# Shaping a helical minibinder against a bacterial RNA phosphodiesterase

The target was an RNA 2',3'-cyclic phosphodiesterase from Bacillaceae, and the binder was a three-helix protein of 86 residues.

Target sequence: MKKNTHYFIAIPLPSEIKQYYSLWQTDLKRLAPYKQWTHPSDFHITLKFLGNMNDNQLKELDHKLQYISTLQPFTMQIGKLGSFGNQTSPRVLWLGVEHHRNLLNLQKQVEKLAEKIGFPKEKRQYNPHITLAKKWKDPSISLPMEPLKQRYQGQYKELFVNQVVIYQINPKQSPKYKCIRTYPLRGE

Starting binder: MTFEEKLQAAKAEARRLMRDALEQIRRSGLKSEKALRMRDAVIDAFERGMRQLRALKPGDNIEVQSDRIEDIIAWAEYDIQQAKAQ

Computed backbone of the complex, before any changes:
Amino acid sequence: MKKNTHYFIAIPLPSEIKQYYSLWQTDLKRLAPYKQWTHPSDFHITLKFLGNMNDNQLKELDHKLQYISTLQPFTMQIGKLGSFGNQTSPRVLWLGVEHHRNLLNLQKQVEKLAEKIGFPKEKRQYNPHITLAKKWKDPSISLPMEPLKQRYQGQYKELFVNQVVIYQINPKQSPKYKCIRTYPLRGE
Amino acid sequence: MTFEEKLQAAKAEARRLMRDALEQIRRSGLKSEKALRMRDAVIDAFERGMRQLRALKPGDNIEVQSDRIEDIIAWAEYDIQQAKAQ
């Protein structure tokens, strides 16, 4: 029967990088009271949120994303703890991602290809990141975030970007993202 | 909570977050074309997200669309803070 399933296009992270940042989460969970912590297997860098997608759109997107193989793989840095929201009870905790020119170009190309099959461009400028946690649990608890960010200062990892994936979202599962398609960057 | 109660809660939260983001832009004193684009991006994200929430039926997952709206607004608020630092 018809399934209302959501999808997005992303850069996946290797298991060693997921494991590394899962250790950050273990430490951070002791200090910051978030309702939702991203499962380490779900760590990713979003390129384009698609939302609901039917089978014909998936087939057409799959054809268009073959273009990814013409792009050169590249290495970029990830790291730096960031937050957003109230300075002592921020709504979101995230890992920074380098605004590498090849990443920004990759995102632009993915967005153009998705637009051709009916997924409109975002008006907001792309801000790459990896979400660690969301939704501050208790507004009566206050935590100065700057000492926390300084704890992880200077701890960067290099990420070799050699593929793009389509994730299907299964929100009642943990982990909730299932890779249904992979598109390598080959420089061909 | 029932599907309808969860849906109304998600809509209410999205409205609150949009209002907060727009108020931050207003209070920022940013009157440049950049500030206007930030307002437009917040409104566009909210309107698209609300359309998606309104299209959901019982059995559909609300959290994906609610989280999407919250993410876009959170990052718009981040952009405002970065623009103020310049």

The site spanned several strands and their neighboring loops. It offered the target's aromatic His6, Phe49, Phe84 and Trp94, along with the basic Arg91, Lys123, Arg124, Lys134 and Lys135. The binder met it mainly through helix 3, with help from helix 2 and the loop between them.

All structures and binding effects here were computed, and none has been tested by experiment. Each trial was built on, and compared with, the best design so far, called the incumbent. Substitutions always refer to the binder.

## The end of helix 3 and the basic patch

Trial 1 changed alanine 41 to valine, glutamate 77 to aspartate and tyrosine 78 to threonine. Ala41 had packed on the target's Lys123 and Arg124, Glu77 had paired with its Arg91, and Tyr78 had rested on its Phe84 and Trp94. Predicted binding was essentially unchanged, so the incumbent stayed. Thr78 gave up Trp94 but hydrogen-bonded to the target's Gly85 backbone, while binder Glu70 took over the Arg91 salt bridge. Gains may have offset losses.

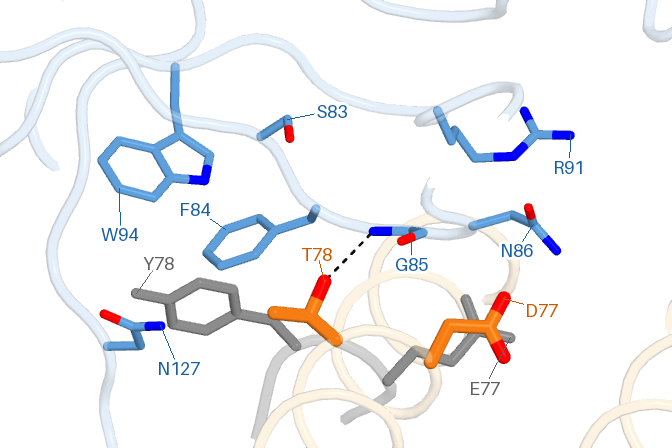
Tyrosine 78 to threonine and glutamate 77 to aspartate near target Phe84, Gly85 and Arg91, with old side chains gray, new ones orange and target residues blue. Only one of the repeated predictions is pictured each time, with dashes for its possible hydrogen bonds; the text counts only contacts that most of the models share.

Trial 2 took aspartate 60 to tryptophan, glutamate 70 to tryptophan and glutamate 77 to valine. These acids had bonded to the target's Asn4, Lys135 and Arg91, respectively. The variant came out level in the prediction and was set aside. Val77 made no lasting contact, but Trp60 packed on the target's Asn4 and Asn52, and Trp70 on its Arg91, Val92, Lys134 and Lys135. Broad packing apparently compensated for the lost polar bonds.

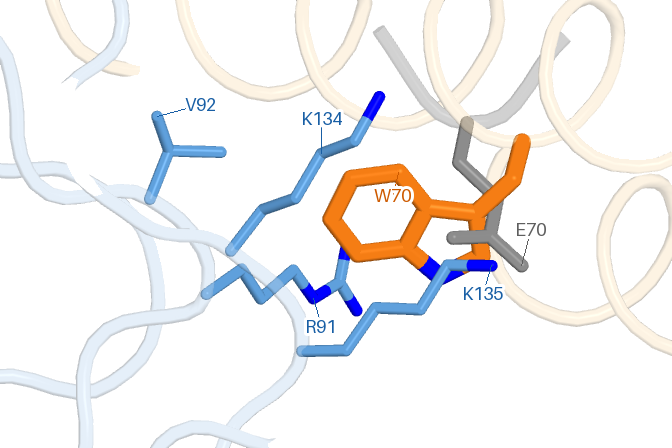
Glutamate 70 to tryptophan beside target Arg91, Val92, Lys134 and Lys135.

Trial 3 combined leucine 56 to phenylalanine, aspartate 67 to serine and alanine 76 to leucine. Asp67 had formed a salt bridge with target Lys135, while Leu56 and Ala76 had only grazed the target. Predicted binding was weaker, and the variant could not be placed reliably. Removing an acid from a basic patch was a plausible cause, though not an isolated one.

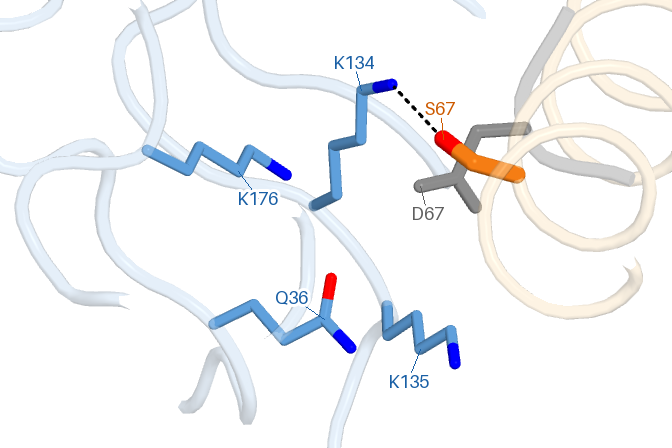
Aspartate 67 to serine near target Lys134 and Lys135.

## The aromatic faces

Trial 4 changed tryptophan 75 to aspartate, glutamate 77 to valine and tyrosine 78 to tryptophan. Trp75 had lain against the target's Trp94, Arg124, Asn127 and His129, with Glu77 and Tyr78 on its Phe84. The set was predicted to destabilize the complex. Asp75 bonded to Arg124 and Asn127, and Trp78 kept the aromatic packing, but binder Asp79 lost its bridge to Arg124. The new bonds may not have repaid the lost interactions.

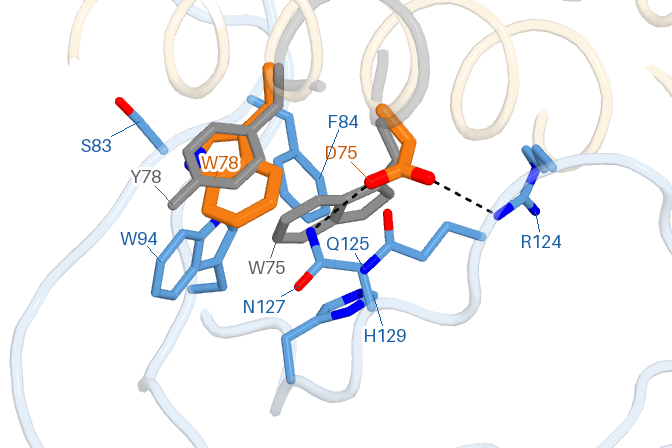
Tryptophan 75 to aspartate and tyrosine 78 to tryptophan among target Phe84, Trp94, Arg124 and Asn127.

Trial 5 introduced leucine 17 to tyrosine, arginine 68 to methionine and alanine 74 to glutamine. Leu17 had touched target Arg91 and Ala74 target Phe84, while Arg68 had packed on the target's Phe49 and paired with its Glu122. The prediction barely moved, and the incumbent remained. Tyr17 scarcely reached Arg91, but Gln74 packed on it. Met68 still covered Phe49, suggesting that the Glu122 salt bridge was dispensable.

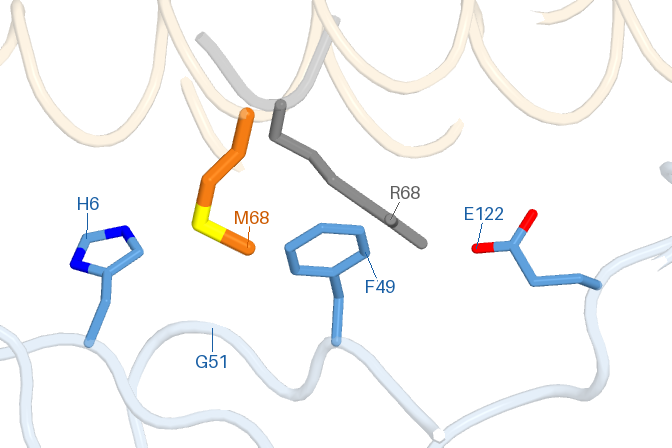
Arginine 68 to methionine beside target Phe49 and Glu122.

## The rim and the start of helix 3

Trial 6 made one substitution, aspartate 40 to glutamate, at a residue that had just brushed target Lys123. Predicted binding stayed about the same, and the change was not kept. Glu40 was equally peripheral, so the extra methylene probably had little to act on.

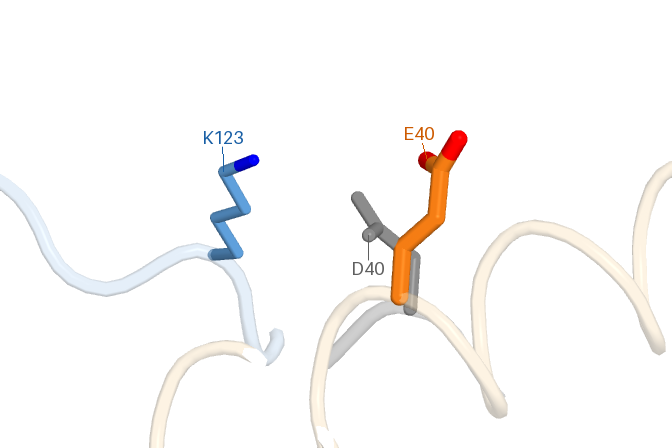
Aspartate 40 to glutamate near target Lys123.

Trial 7 changed aspartate 44 to glutamate, valine 64 to arginine and glutamine 81 to methionine. Asp44 had touched target Lys123, and Gln81 had skimmed the site's edge. Val64 had nestled among the target's His6, Phe49, Ile169 and Pro171. The variant was predicted to bind much more weakly, with no dependable pose. A long, charged arginine in that largely nonpolar pocket was the likeliest problem.

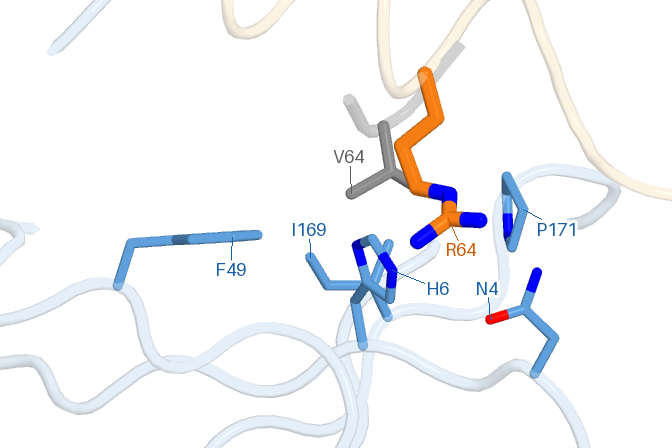
Valine 64 to arginine among target His6, Phe49, Ile169 and Pro171.

Trial 8 tested alanine 76 to glutamate, where the alanine had hardly reached target Arg124. It finished even in the prediction and was not retained. Glu76 formed a salt bridge with Arg124, but binder Ala41 lost that arginine and binder Arg48 left target Pro120. An exposed ion pair often gains little because water already satisfies both partners, and lost packing may have cancelled any benefit.

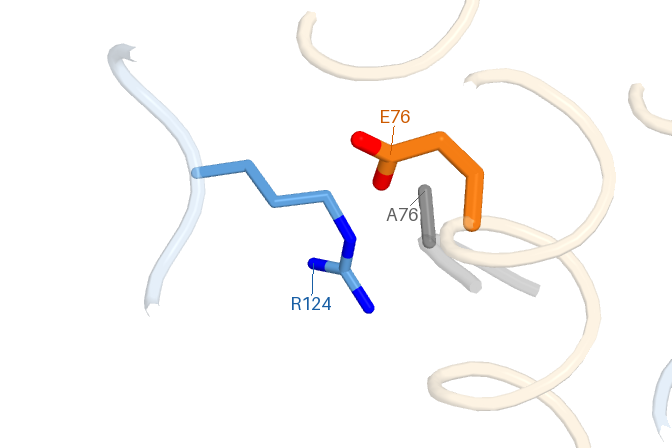
Alanine 76 to glutamate beside target Arg124.

## The connecting loop and the length of helix 3

Trial 9 combined leucine 56 to valine, arginine 68 to glutamate and tyrosine 78 to phenylalanine. Leu56 had grazed target Asn4, Arg68 had engaged target Phe49 and Glu122, and Tyr78 had covered target Phe84 and Trp94. The variant came out behind in the prediction. The aromatic contacts survived, but binder Trp75 and Asp79 lost their bonds to target Arg124. Glu68 may also have been poorly suited to a spot near the acidic Glu122.

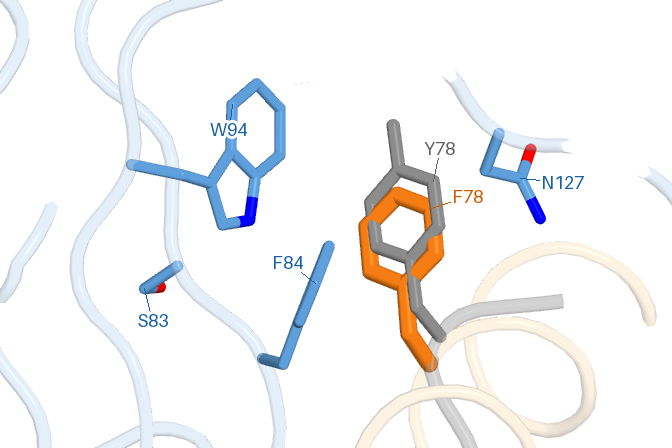
Tyrosine 78 to phenylalanine against target Phe84 and Trp94.

Trial 10 changed only aspartate 60 to tyrosine, replacing a loop residue that had hydrogen-bonded to target Asn4. Predicted binding weakened. Tyr60 packed on the target's Lys3 and Asn4 without that bond, and the binder shifted, gaining some polar contacts but losing helix 2 packing on the target's Pro120, Lys123 and Arg124. Since tryptophan had been tolerated here alongside other substitutions, the shift seemed a better explanation than bulk alone.

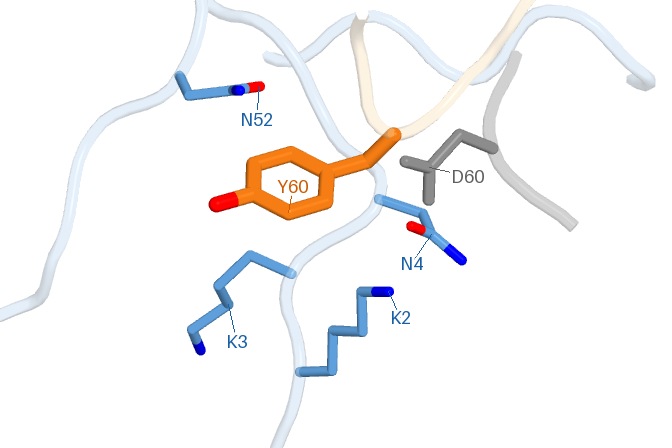
Aspartate 60 to tyrosine near target Lys3, Asn4 and Asn52.

Trial 11 took leucine 17 to aspartate, glutamate 77 to leucine and tyrosine 78 to asparagine. Leu17 and Glu77 had both contacted target Arg91, and Tyr78 had lain on the target's aromatic pair. The design was predicted to bind more weakly, and its placement was uncertain. Losing the tyrosine ring was an incomplete explanation, given the earlier result with threonine. A charge at position 17 might also have disturbed the binder's own packing.

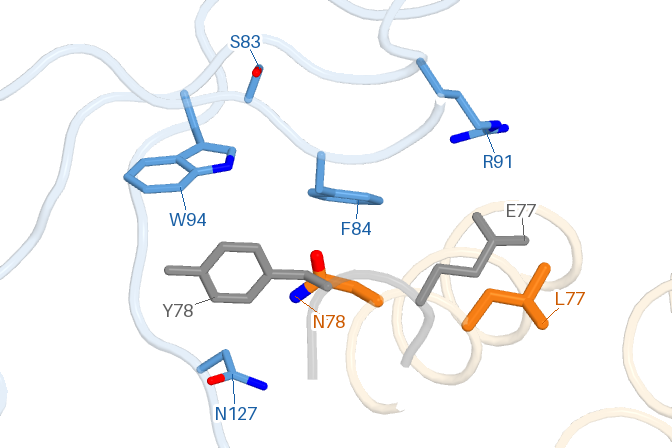
Tyrosine 78 to asparagine and glutamate 77 to leucine near target Phe84, Arg91 and Trp94.

Trial 12 changed aspartate 67 to histidine, arginine 68 to lysine and tryptophan 75 to tyrosine. The original residues had engaged the target's Lys135, its Phe49 and Glu122, and the surface around its Trp94, respectively. The combination was predicted to destabilize the complex severely, and no convincing pose emerged. As in trial 3, the acid at 67 was gone, although either accompanying substitution could have contributed.

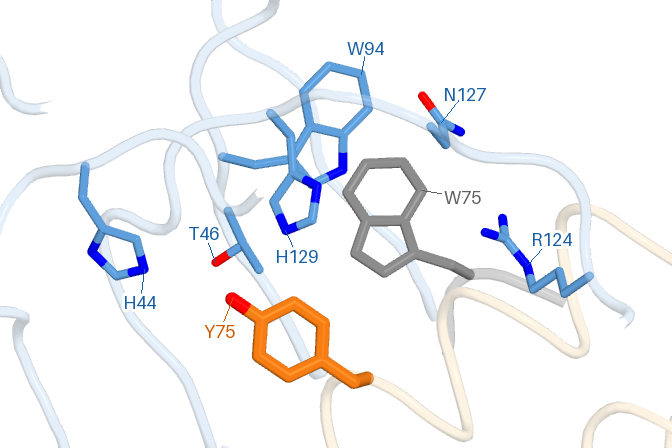
Tryptophan 75 to tyrosine, overlaid on the incumbent's pose, near target Trp94, Arg124, Asn127 and His129.

Trial 13 brought together aspartate 40 to arginine, isoleucine 72 to tyrosine and glutamine 81 to lysine. All had made only glancing contacts, near target Lys123, Arg124 and Phe84, respectively. The variant fell far behind in the prediction, without a trustworthy pose. Added positive charge facing a basic site, or crowding by Tyr72, could have been responsible.

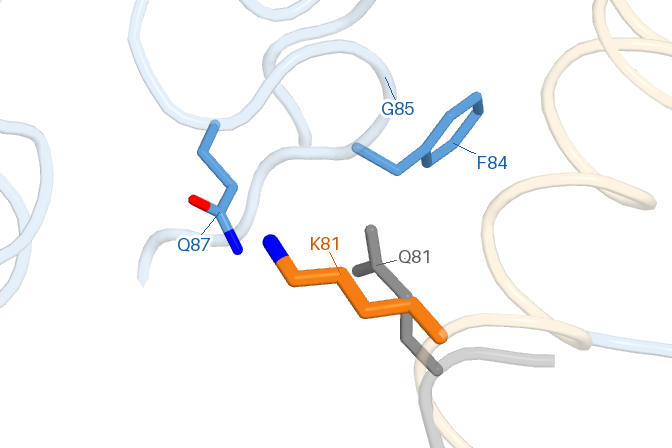
Glutamine 81 to lysine near target Phe84, Gly85 and Gln87.

Trial 14 tested asparagine 61 to lysine, at a loop residue that had rested on target Pro171. Predicted binding was weaker, and the binder's position was unresolved. Asparagine often stabilizes the start of a helix, a role lysine fills poorly, but the contacts alone did not explain the loss.

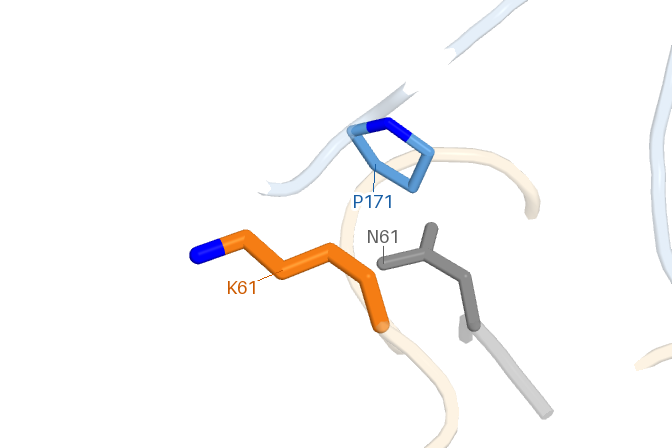
Asparagine 61 to lysine beside target Pro171.

## Around the target's Arg124 loop and Phe49

Trial 15 changed isoleucine 72 to valine, where the isoleucine had lightly touched the target's Glu122 and Arg124. The variant was predicted to bind far more tightly and became the incumbent. Val72 packed on Arg124, and binder Asp44 and Arg48 gained hydrogen bonds to the target backbone at Lys123 and Pro120. Binder Trp75 and Asp79 let go of Arg124. Removing one carbon apparently let the binder settle better against this loop.

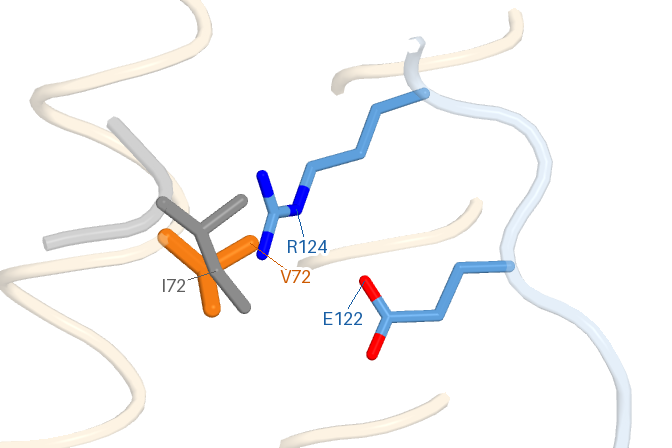
Isoleucine 72 to valine beside target Glu122 and Arg124.

Trial 16, built on the Val72 design, changed alanine 41 to valine, valine 64 to tryptophan and glutamate 70 to isoleucine. Ala41 had packed on target Arg124, Val64 had filled the pocket by target Ile169, and Glu70 had grazed target Lys135. Predicted binding was much weaker. Val41 and Trp64 kept their partners and Ile70 reached target Arg91, but the newly gained backbone hydrogen bonds vanished. The bulky Trp64 may have pushed the binder out of its closer fit.

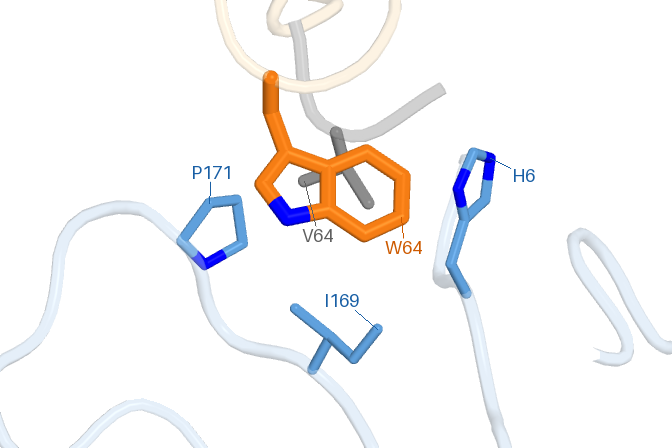
Valine 64 to tryptophan against target His6, Ile169 and Pro171.

Trial 17 combined arginine 48 to isoleucine, aspartate 67 to tyrosine and glutamate 77 to lysine. Arg48 had bonded to the target backbone at Pro120 and Lys121, while the acids had paired with target Lys135 and Arg91. The design came out far behind in the prediction and could not be positioned with confidence. Stripping these polar links while placing a lysine near Arg91 probably undermined both sides of the interface.

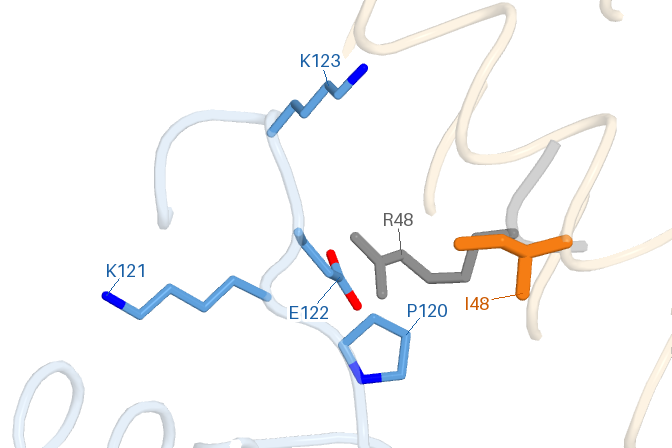
Arginine 48 to isoleucine near target Pro120, Lys121 and Glu122.

Trial 18 changed glutamine 65 to leucine, arginine 68 to histidine and tryptophan 75 to glutamate. Gln65 had hydrogen-bonded to target His6. Arg68 had engaged the target's Phe49 and Glu122 but sat near its like-charged Arg124, and Trp75 had packed on its Trp94, Asn127 and His129. Predicted binding was stronger, and this variant became the incumbent. Leu65 packed on His6 and Phe49, His68 kept Phe49, and Glu75 formed a salt bridge with Arg124 and a hydrogen bond with Asn127.

Added nonpolar packing and better charge matching probably helped, though no substitution could be credited alone. Aspartate had made similar bonds from position 75 in trial 4, so glutamate's longer reach or its different neighbors may have mattered.

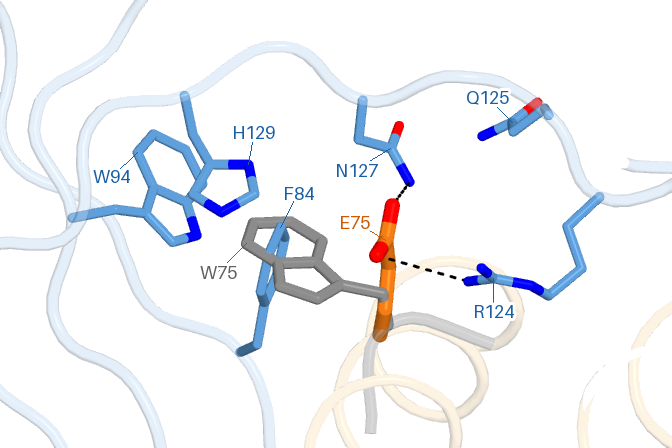
Tryptophan 75 to glutamate among target Phe84, Trp94, Arg124 and Asn127.

## The whole interface

The best design overall came from trial 18 and carried Leu65, His68, Val72 and Glu75. It had a confidently modeled interface and was predicted to bind far more tightly than the starting binder.

Final binder: MTFEEKLQAAKAEARRLMRDALEQIRRSGLKSEKALRMRDAVIDAFERGMRQLRALKPGDNIEVLSDHIEDVIAEAEYDIQQAKAQ

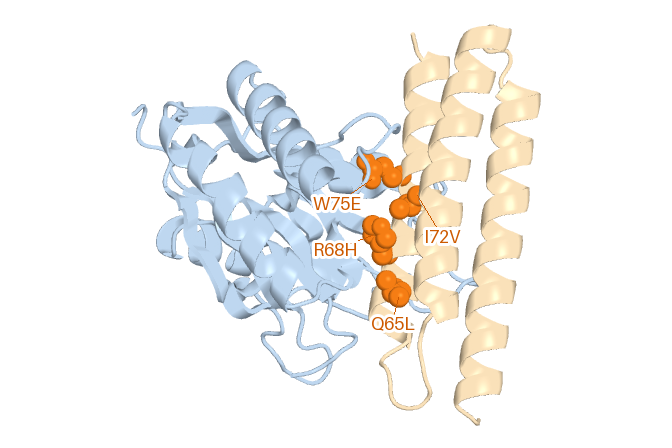
The final complex, with the target pale blue, the binder pale orange and side chains that differ from the start as orange spheres.

The predictions favored compact nonpolar side chains along helix 3. The clearest case was valine at 72, against target Arg124. Valine at 64 suited the target's His6, Ile169 and Pro171, with Leu65 and a largely uncharged residue at 68 covering its Phe49. Tyr78 packed on the target's Phe84 and Trp94, although a ring there was not always required.

The favored design also answered the target's positive charges with acids: Asp44 for Lys123, Asp67 and Asp71 for Arg91, Lys134 and Lys135, and Glu75 for Arg124. Arg48 met the target's Pro120 and Glu122, while Asp60 and Asn61 held the loop against its Asn4 and Pro171. Positions 70 and 77 were more forgiving, and an extra salt bridge from 76 brought no predicted gain.

The predictions argued against tyrosine at 60 and lysine at 61, each tested alone. Less directly, because these came in combinations, they argued against large side chains at 64 or 72, removing the acid at 67, and adding positive charge opposite this basic site.